# Design review: a nanobody against barrier-to-autointegration factor 1

The starting design is a 123-residue nanobody (VHH) that sits against a largely helical surface of barrier-to-autointegration factor 1 from Rhabditida, using all three CDRs and part of its framework. Every structure and binding outcome here comes from prediction, not measurement.

Target sequence: MSTSVKHREFIGEPMGDKEVTAIAGIGETYGKKLAEKGYDKAYVLLGQFLLLKKDQEIFIDWLKEEVGVSAQHGKNAAACLHEWTEQYM

Starting design: QVQLVETGGGLVQAGGSLRLSCAASGSTSSIHLMGWFRQAPGKEREFVATIRIISGSTYYADSVKGRFTISRDNGKNMVYLQMHSLKPEDTAIYYCAAVVYYIGESIEVYLYWGQGTQVTVSS

The predicted pose of the binder on its target:
Amino acid sequence: MSTSVKHREFIGEPMGDKEVTAIAGIGETYGKKLAEKGYDKAYVLLGQFLLLKKDQEIFIDWLKEEVGVSAQHGKNAAACLHEWTEQYM
Amino acid sequence: QVQLVETGGGLVQAGGSLRLSCAASGSTSSIHLMGWFRQAPGKEREFVATIRIISGSTYYADSVKGRFTISRDNGKNMVYLQMHSLKPEDTAIYYCAAVVYYIGESIEVYLYWGQGTQVTVSS
Repeated sequence: MSTSVKHREFIGEPMGDKEVTAIAGIGETYGKKLAEKGYDKAYVLLGQFLLLKKDQEIFIDWLKEEVGVSAQHGKNAAACLHEWTEQYM
Repeated sequence: QVQLVETGGGLVQAGGSLRLSCAASGSTSSIHLMGWFRQAPGKEREFVATIRIISGSTYYADSVKGRFTISRDNGKNMVYLQMHSLKPEDTAIYYCAAVVYYIGESIEVYLYWGQGTQVTVSS
């Protein structure tokens, strides 16, 4: 399974105050919906990921229920955040 | 550092109600997200509910929707889980969790857990 350029760019540095759309799998449409619910920064979404115990299935289901994120996009986001936590936490 | 202490657990008959409290202490001004989890004997810990501290936005596990309500104190150091229509299947140790953001030159994100409080629902 290959990773996107977006994924590699995200995990290549600390996230800082990057927008939520910097996370692989979270494009403009999903990002706008997330921002409307208060998840406008990547670190806010990271917090949600951490709270769900880094369990990718629970996080993916949450993304689907909150903003309708598809399973594949949710997997991409979860994998991206998981790998980021392994490098920087 | 943040410390979390759960209270309010106990024994209750099926159909009854309990209110759990989670008190946060320490560096609490950076808490932005809190939630409740539970673990029954012999089972994996499962998600129950979360709340965004500033916005009040909530999210619930399907198994507790309509029966449990997560809420917060205006001071943002207390989170509650109001449980109604309790079933024997709700018997578990309930854990409070908090996500803390430290925003400075870099952003640091930490997850803290409480010790848990026992809830037992008798038939």

Numbering is sequential along each chain and follows no antibody scheme. Residues belong to the binder unless identified as the target's.

The target's Leu51 is surrounded by binder residues Leu33, Phe37, Thr50, Val99 and Leu111. In CDR3, Tyr101, Ile103 and Ile107 gather around target Tyr43, while Val109 meets target Leu46 and Leu50. In CDR2, Arg52 reaches target Gly38 and Tyr39, and Tyr59 lies against target Trp62 and Glu65. That glutamate forms a salt bridge with framework Lys65 but is also near the like-charged Asp62. Framework Arg45 similarly lies close to target Lys53.

Each design is built on the best one so far, called the reference, and compared with it.

## CDR2 and CDR3 along the target's helices

When it comes to Tyr59Thr with Ala97Phe, predicted binding gets much worse. Threonine removes the ring lying against target Trp62 and Glu65, while phenylalanine adds bulk at the base of CDR3, where Ala97 only grazes target Leu51. The variant cannot be placed reliably, and either substitution could be responsible.

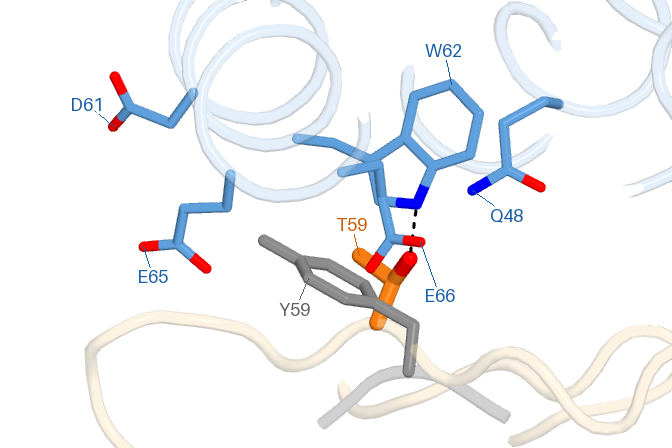
Tyr59Thr is shown with the old side chain in gray, the new one in orange, and target residues, including Trp62 and Glu65, in blue. In every panel, a dashed line is a polar contact in that particular model; only those that persist from model to model count as bonds in the text.

Val109Ile, in CDR3, is a predicted regression from the reference. Valine rests against target Leu46 and Leu50, and isoleucine keeps that hydrophobic character while adding a carbon. No dependable model of the complex emerges, so the contacts do not explain the cost of so conservative a change.

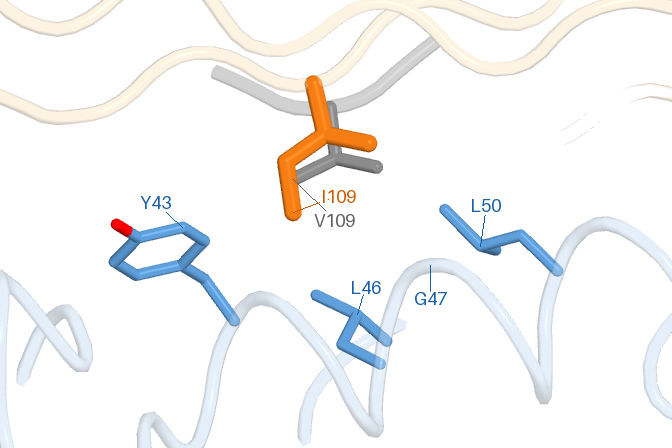
Val109Ile is shown beside target Tyr43, Leu46 and Leu50.

Tyr101Met with Ile107Lys: modelled binding deteriorates sharply. Tyr101 covers target Tyr43, Val44 and Gly47 and hydrogen-bonds to that valine's backbone, while Ile107 touches target Gly16 and Tyr43. The new arrangement is uncertain. Losing the ring and hydroxyl may matter, as may bringing a charge into a nonpolar contact.

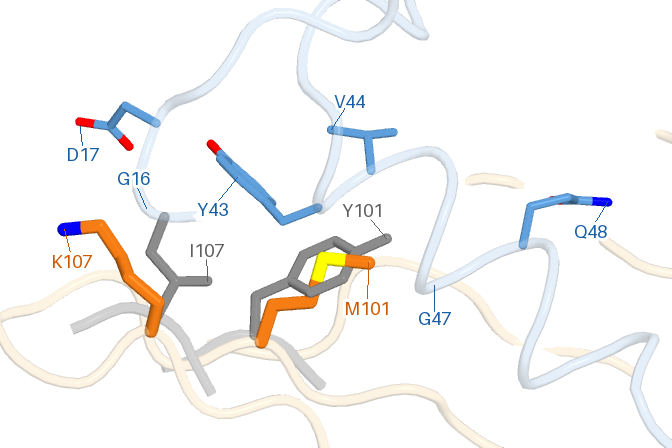
Tyr101Met and Ile107Lys are shown with target Gly16, Tyr43, Val44 and Gly47.

With Thr50Trp and Tyr101Gln, predicted binding gets far worse. Thr50 in CDR2 sits against target Leu51, where tryptophan may be too large, and glutamine puts a flexible polar group in place of the ring over target Tyr43 and Val44. The binder has no clear placement, and the two effects cannot be separated.

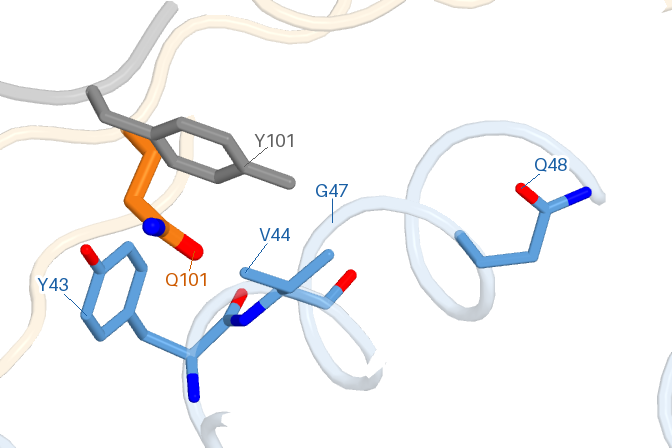
Tyr101Gln is laid onto the reference pose near target Tyr43, Val44 and Gly47.

Thr50Tyr alone is a computed step back from the reference. It replaces the compact side chain beside target Leu51 with an aromatic ring. Crowding is a reasonable inference, since several binder residues already surround that leucine, but the tyrosine's own contacts are unresolved.

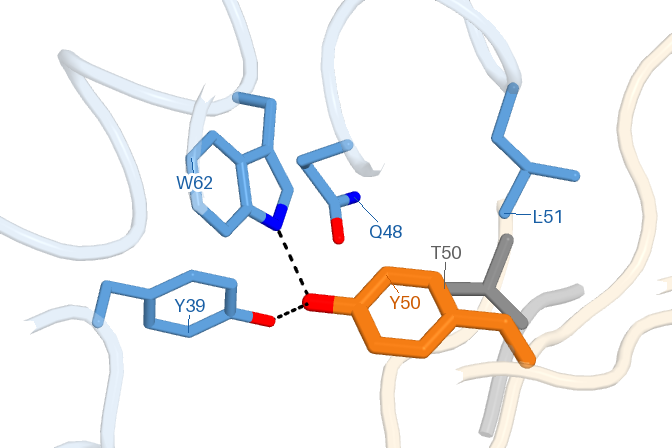
Thr50Tyr is shown among target Tyr39, Gln48, Leu51 and Trp62.

Tyr59Met with Ile107Lys: expected binding falls far below the reference. Methionine gives up the flat surface against target Trp62, and lysine replaces a hydrophobic contact with target Gly16 and Tyr43. The complex is again poorly defined. Both designs carrying Ile107Lys fare badly, though neither isolates it.

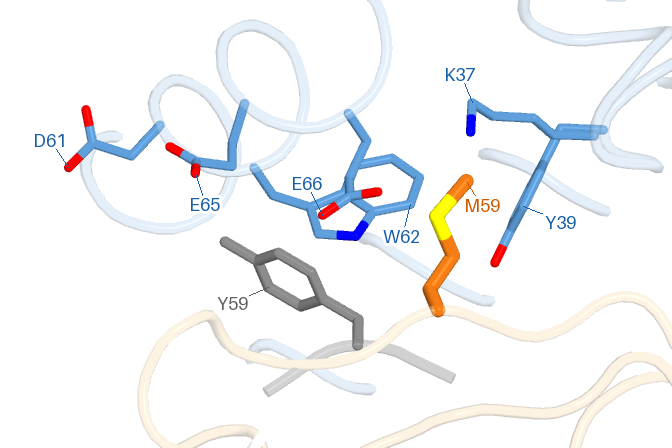
Tyr59Met is shown with target Tyr39, Trp62, Glu65 and Glu66.

For Tyr59Leu by itself, predicted binding gets worse. Leucine is hydrophobic but lacks the ring and hydroxyl that tyrosine presents to target Trp62 and Glu65. Although the new geometry is unreliable, the result suggests that hydrophobicity alone is not enough here.

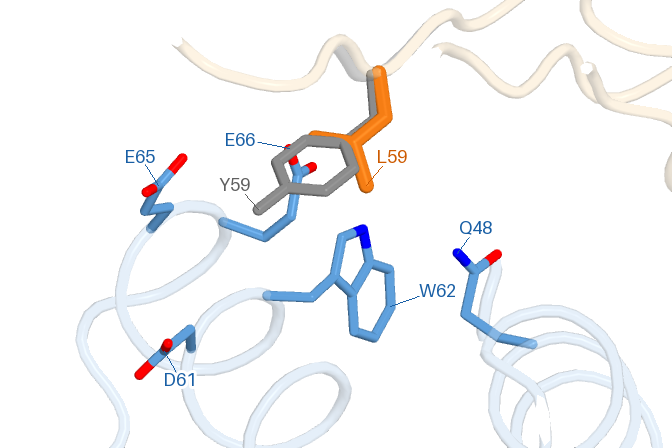
Tyr59Leu is laid onto the reference pose beside target Trp62 and Glu65.

Arg52Ser with Tyr59Ser is a modelled regression. Arg52 hydrogen-bonds to the backbone of target Gly38 and leans on target Tyr39, while Tyr59 covers target Trp62 and Glu65. Serine may be too short to reach either patch, but there is no trustworthy placement to confirm this or divide the blame.

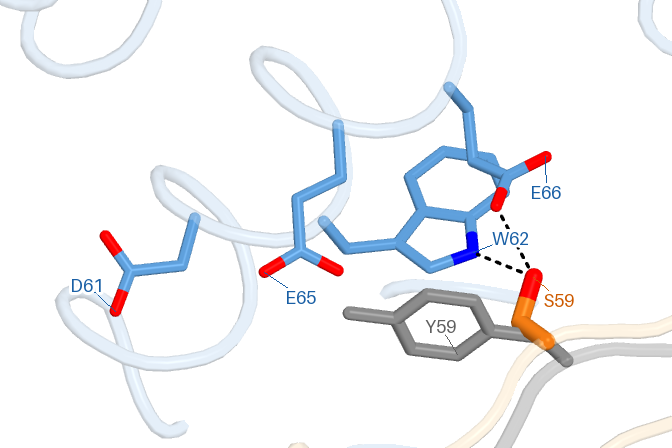
Tyr59Ser is shown facing target Asp61, Trp62, Glu65 and Glu66.

## The target helix from Tyr43 to Leu51

Tyr101Asn: predicted binding deteriorates greatly. This single substitution shows that position 101 is sensitive in its own right. The variant's contacts cannot be established, but a short polar amide is plausibly a poor cover for the largely nonpolar surface that tyrosine meets at target Tyr43, Val44 and Gly47.

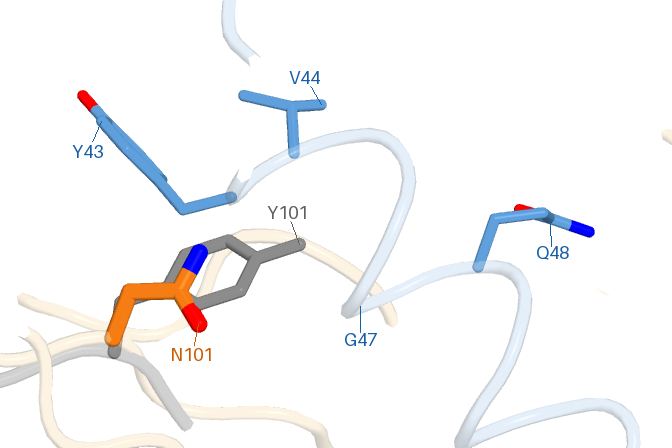
Tyr101Asn is shown next to target Tyr43, Val44 and Gly47.

When it comes to Gly35His, in CDR1, computed binding gets much worse. Gly35 makes only glancing contact with target Leu51, yet a nearby gap need not have room for a side chain. Histidine may obstruct that leucine or disturb the nanobody's own packing, and the model is too uncertain to say which.

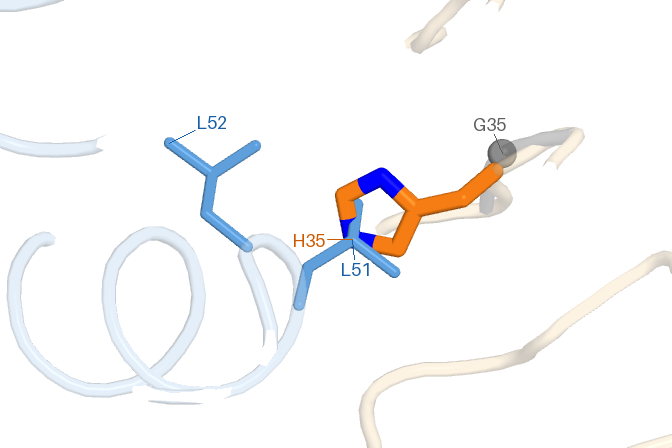
Gly35His is laid onto the reference pose near target Leu51 and Leu52.

Tyr59Val with Tyr101Phe is a large predicted regression. Valine removes the aromatic contact with target Trp62, while phenylalanine keeps a ring but lacks the hydroxyl available to bond with the backbone of target Val44. No settled binding mode appears, and the loss cannot be assigned to either substitution.

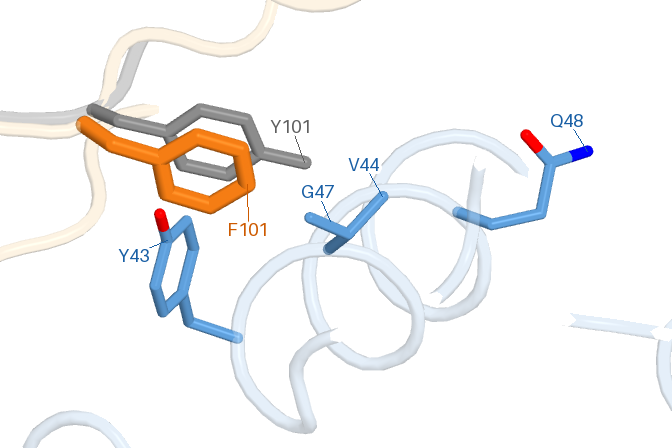
Tyr101Phe is shown with target Tyr43, Val44 and Gly47.

Leu111Glu: modelled binding drops steeply. Leu111 in CDR3 belongs to the hydrophobic surround of target Leu51. A carboxylate there would probably have to shed water with little in return, although its actual position is unresolved. The starting design remains the reference.

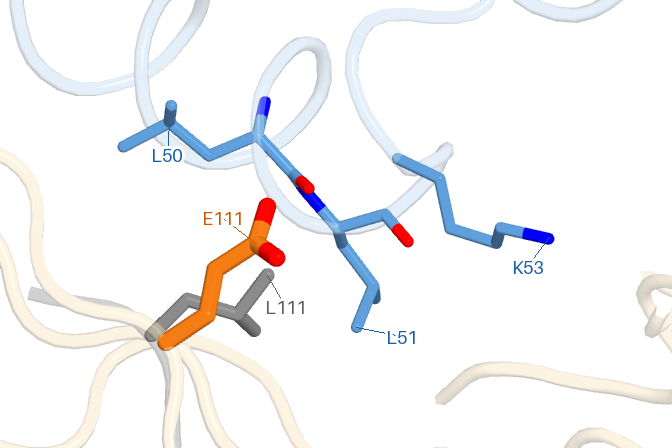
Leu111Glu is laid onto the reference pose beside target Leu50, Leu51 and Lys53.

## Hydrogen bonds to the target's backbone

With Arg52Asn, predicted binding gets much better. Asparagine keeps both the hydrogen bond to the backbone of target Gly38 and the contact with target Tyr39. Nearby, Ser55 gains a hydrogen bond to the backbone of target Lys37, and Leu33 trades target Leu51 for target Tyr39 and Gly47. A shorter, neutral side chain may let CDR2 settle closer while doing the same job. This design becomes the reference, and Asn52 is carried forward.

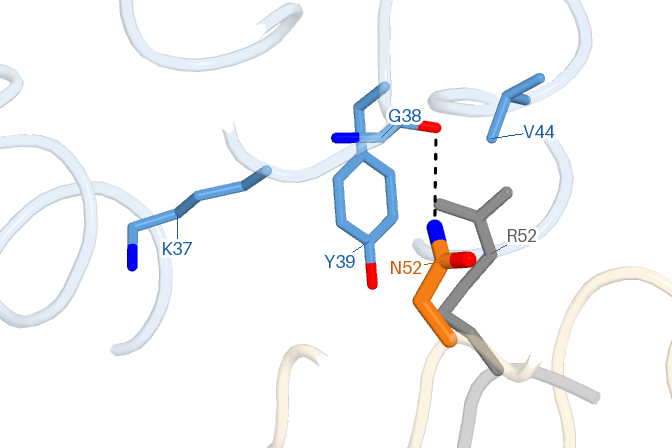
Arg52Asn is shown beside target Lys37, Gly38 and Tyr39.

Tyr59Leu with Tyr101Phe is a computed regression from the new reference. In that reference, Tyr59 touches target Trp62, Glu65 and Glu66 and hydrogen-bonds to target Glu65, whereas Leu59 meets only target Leu52 and Trp62. Phe101 still covers target Tyr43, Val44 and Gly47 but loses the tyrosine's hydrogen bonds to their backbone. The combined losses appear to outweigh any relief from Asp62 no longer lying near target Glu65.

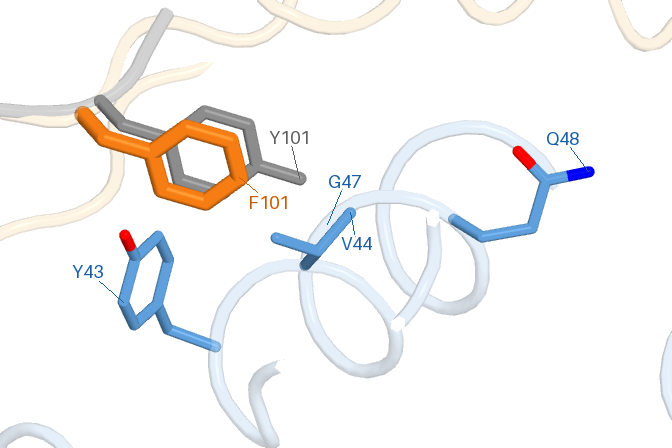
Tyr101Phe is shown against target Tyr43, Val44, Gly47 and Gln48.

Ser55Gly: expected binding weakens relative to the reference. The CDR2 hydrogen bond to the backbone of target Lys37 disappears, and glycine scarcely reaches that residue. Asn52 gains some packing against target Gly38, evidently too little to compensate. The lost bond is a likely cause, and added loop flexibility may contribute.

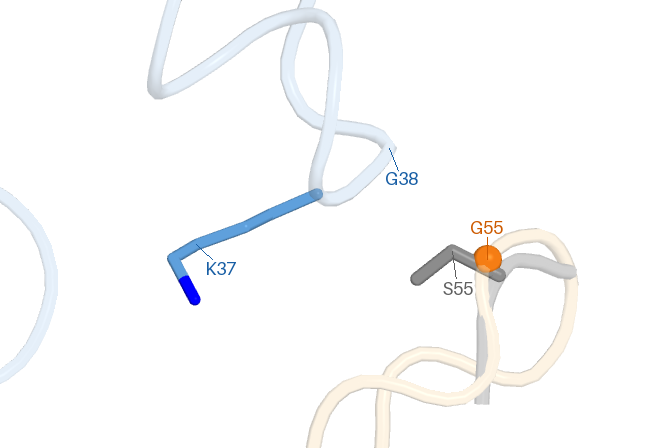
Ser55Gly is shown near target Lys37 and Gly38.

## Side-chain packing in CDR3 and CDR2

For Tyr101His, predicted binding stays about where it was. Histidine keeps the packing and backbone hydrogen bond with target Tyr43 but gives up the tyrosine's contacts with target Val44 and Gly47. The full set of tyrosine interactions therefore seems dispensable in this background. The substitution is not carried forward.

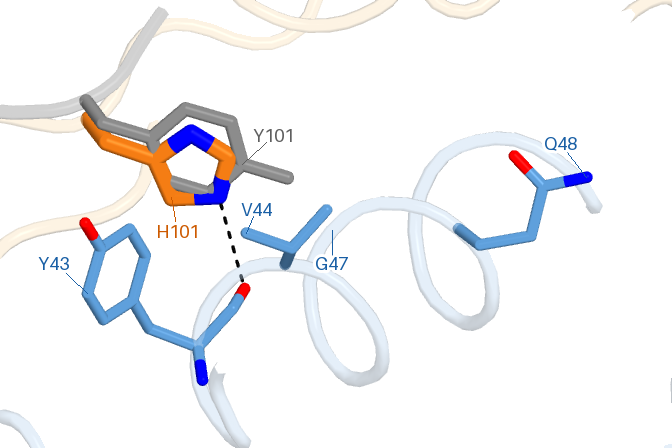
Tyr101His is shown with target Tyr43, Val44 and Gly47.

Val99Ile with Tyr101Ile is a predicted improvement on the reference. Ile99 keeps the valine's contacts with target Gly47 and Leu51. Ile101 rests on target Tyr43 and Val44 without the tyrosine's hydrogen bonds or its reach to target Gly47, and Ser57 loses a bond to the backbone of target Lys37. The contacts alone do not explain the gain. A snugger hydrophobic fit is possible, but neither substitution can be credited separately. Both enter the reference.

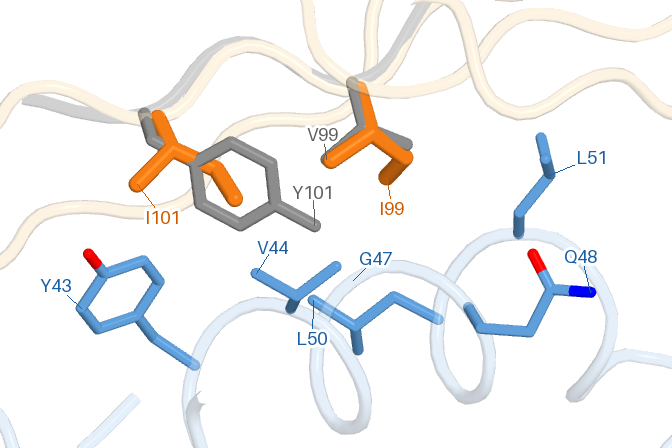
Val99Ile and Tyr101Ile are shown along target Tyr43, Val44, Gly47 and Leu51.

Asn52Leu: modelled binding holds roughly steady. Leucine loses the hydrogen bond to target Gly38 but lies against target Gly38, Tyr39 and Val44, and Ile99 picks up target Leu50. Added nonpolar contact seems to offset the missing bond. The reference keeps Asn52.

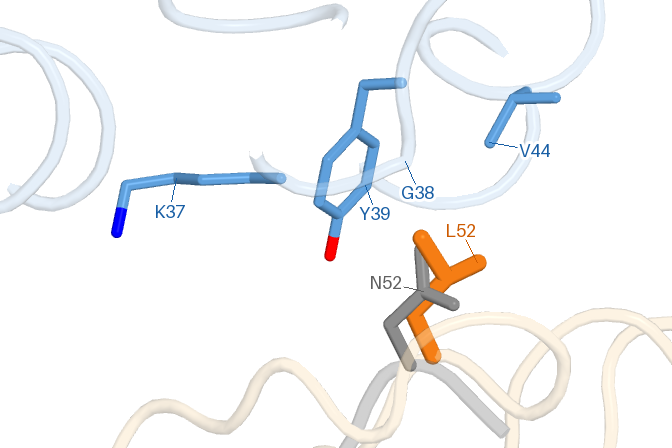
Asn52Leu is shown among target Gly38, Tyr39 and Val44.

With Val109Ile in this background, predicted binding is essentially unchanged. Isoleucine retains the contacts with target Leu46 and Leu50 and also reaches target Tyr43, to no evident benefit, so Val109 stays. The same substitution is unfavorable in the starting design, which suggests that its effect depends on the surrounding interface.

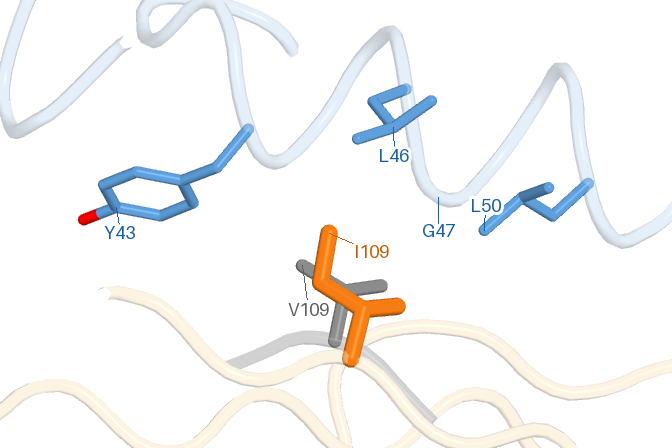
Val109Ile is shown with target Tyr43, Leu46, Gly47 and Leu50.

## The whole interface

The best design overall carries Arg52Asn, Val99Ile and Tyr101Ile. It is predicted to bind far better than the starting design, and its interface is modelled with confidence.

Final design: QVQLVETGGGLVQAGGSLRLSCAASGSTSSIHLMGWFRQAPGKEREFVATINIISGSTYYADSVKGRFTISRDNGKNMVYLQMHSLKPEDTAIYYCAAIVIYIGESIEVYLYWGQGTQVTVSS

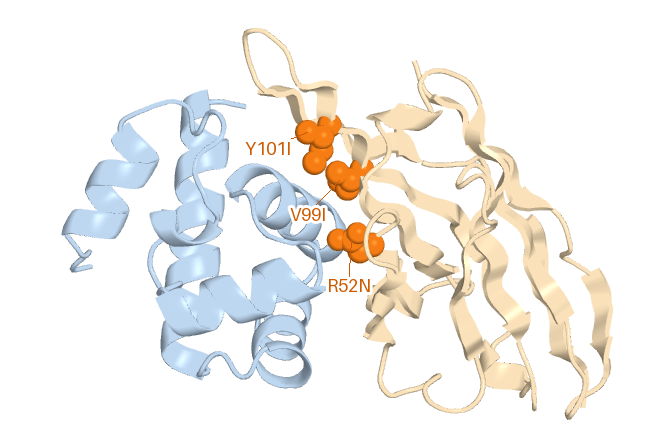
The final complex is shown with the target in pale blue, the binder in pale orange, and the side chains of Asn52, Ile99 and Ile101 as orange spheres.

The predictions favor a binder that covers the target helix from Tyr43 to Leu51 with aliphatic side chains. Ile99 meets target Gly47 and Leu51, the trio of Ile101, Ile103 and Ile107 surrounds target Tyr43, and valine suffices at position 109. Leu33, Phe37 and Thr50 complete the cover. Position 101 seems to depend on fit more than on any particular hydrogen bond: histidine matches tyrosine once Asn52 is present, isoleucine does well alongside Ile99, and asparagine does badly in the starting design. Methionine, glutamine and phenylalanine appear there only in unfavorable pairs.

Around that hydrophobic center, the predictions favor well-placed polar contacts. Position 52 does best with a medium-sized neutral residue, either asparagine bonding to target Gly38 or leucine filling the same space. Ser55 is worth keeping for its bond to the backbone of target Lys37. So is Tyr59, which offers a ring to target Trp62 and a hydrogen bond to target Glu65, beside the salt bridge from binder Lys65. Every design that replaces this tyrosine is predicted to bind less well.

Judging from the starting design, the changes to avoid are bulky rings at positions 35 and 50, a negative charge at position 111 and, less certainly, lysine at position 107. Around target Leu51 in particular, the predictions favor leaving room for the leucine and keeping its neighbors uncharged.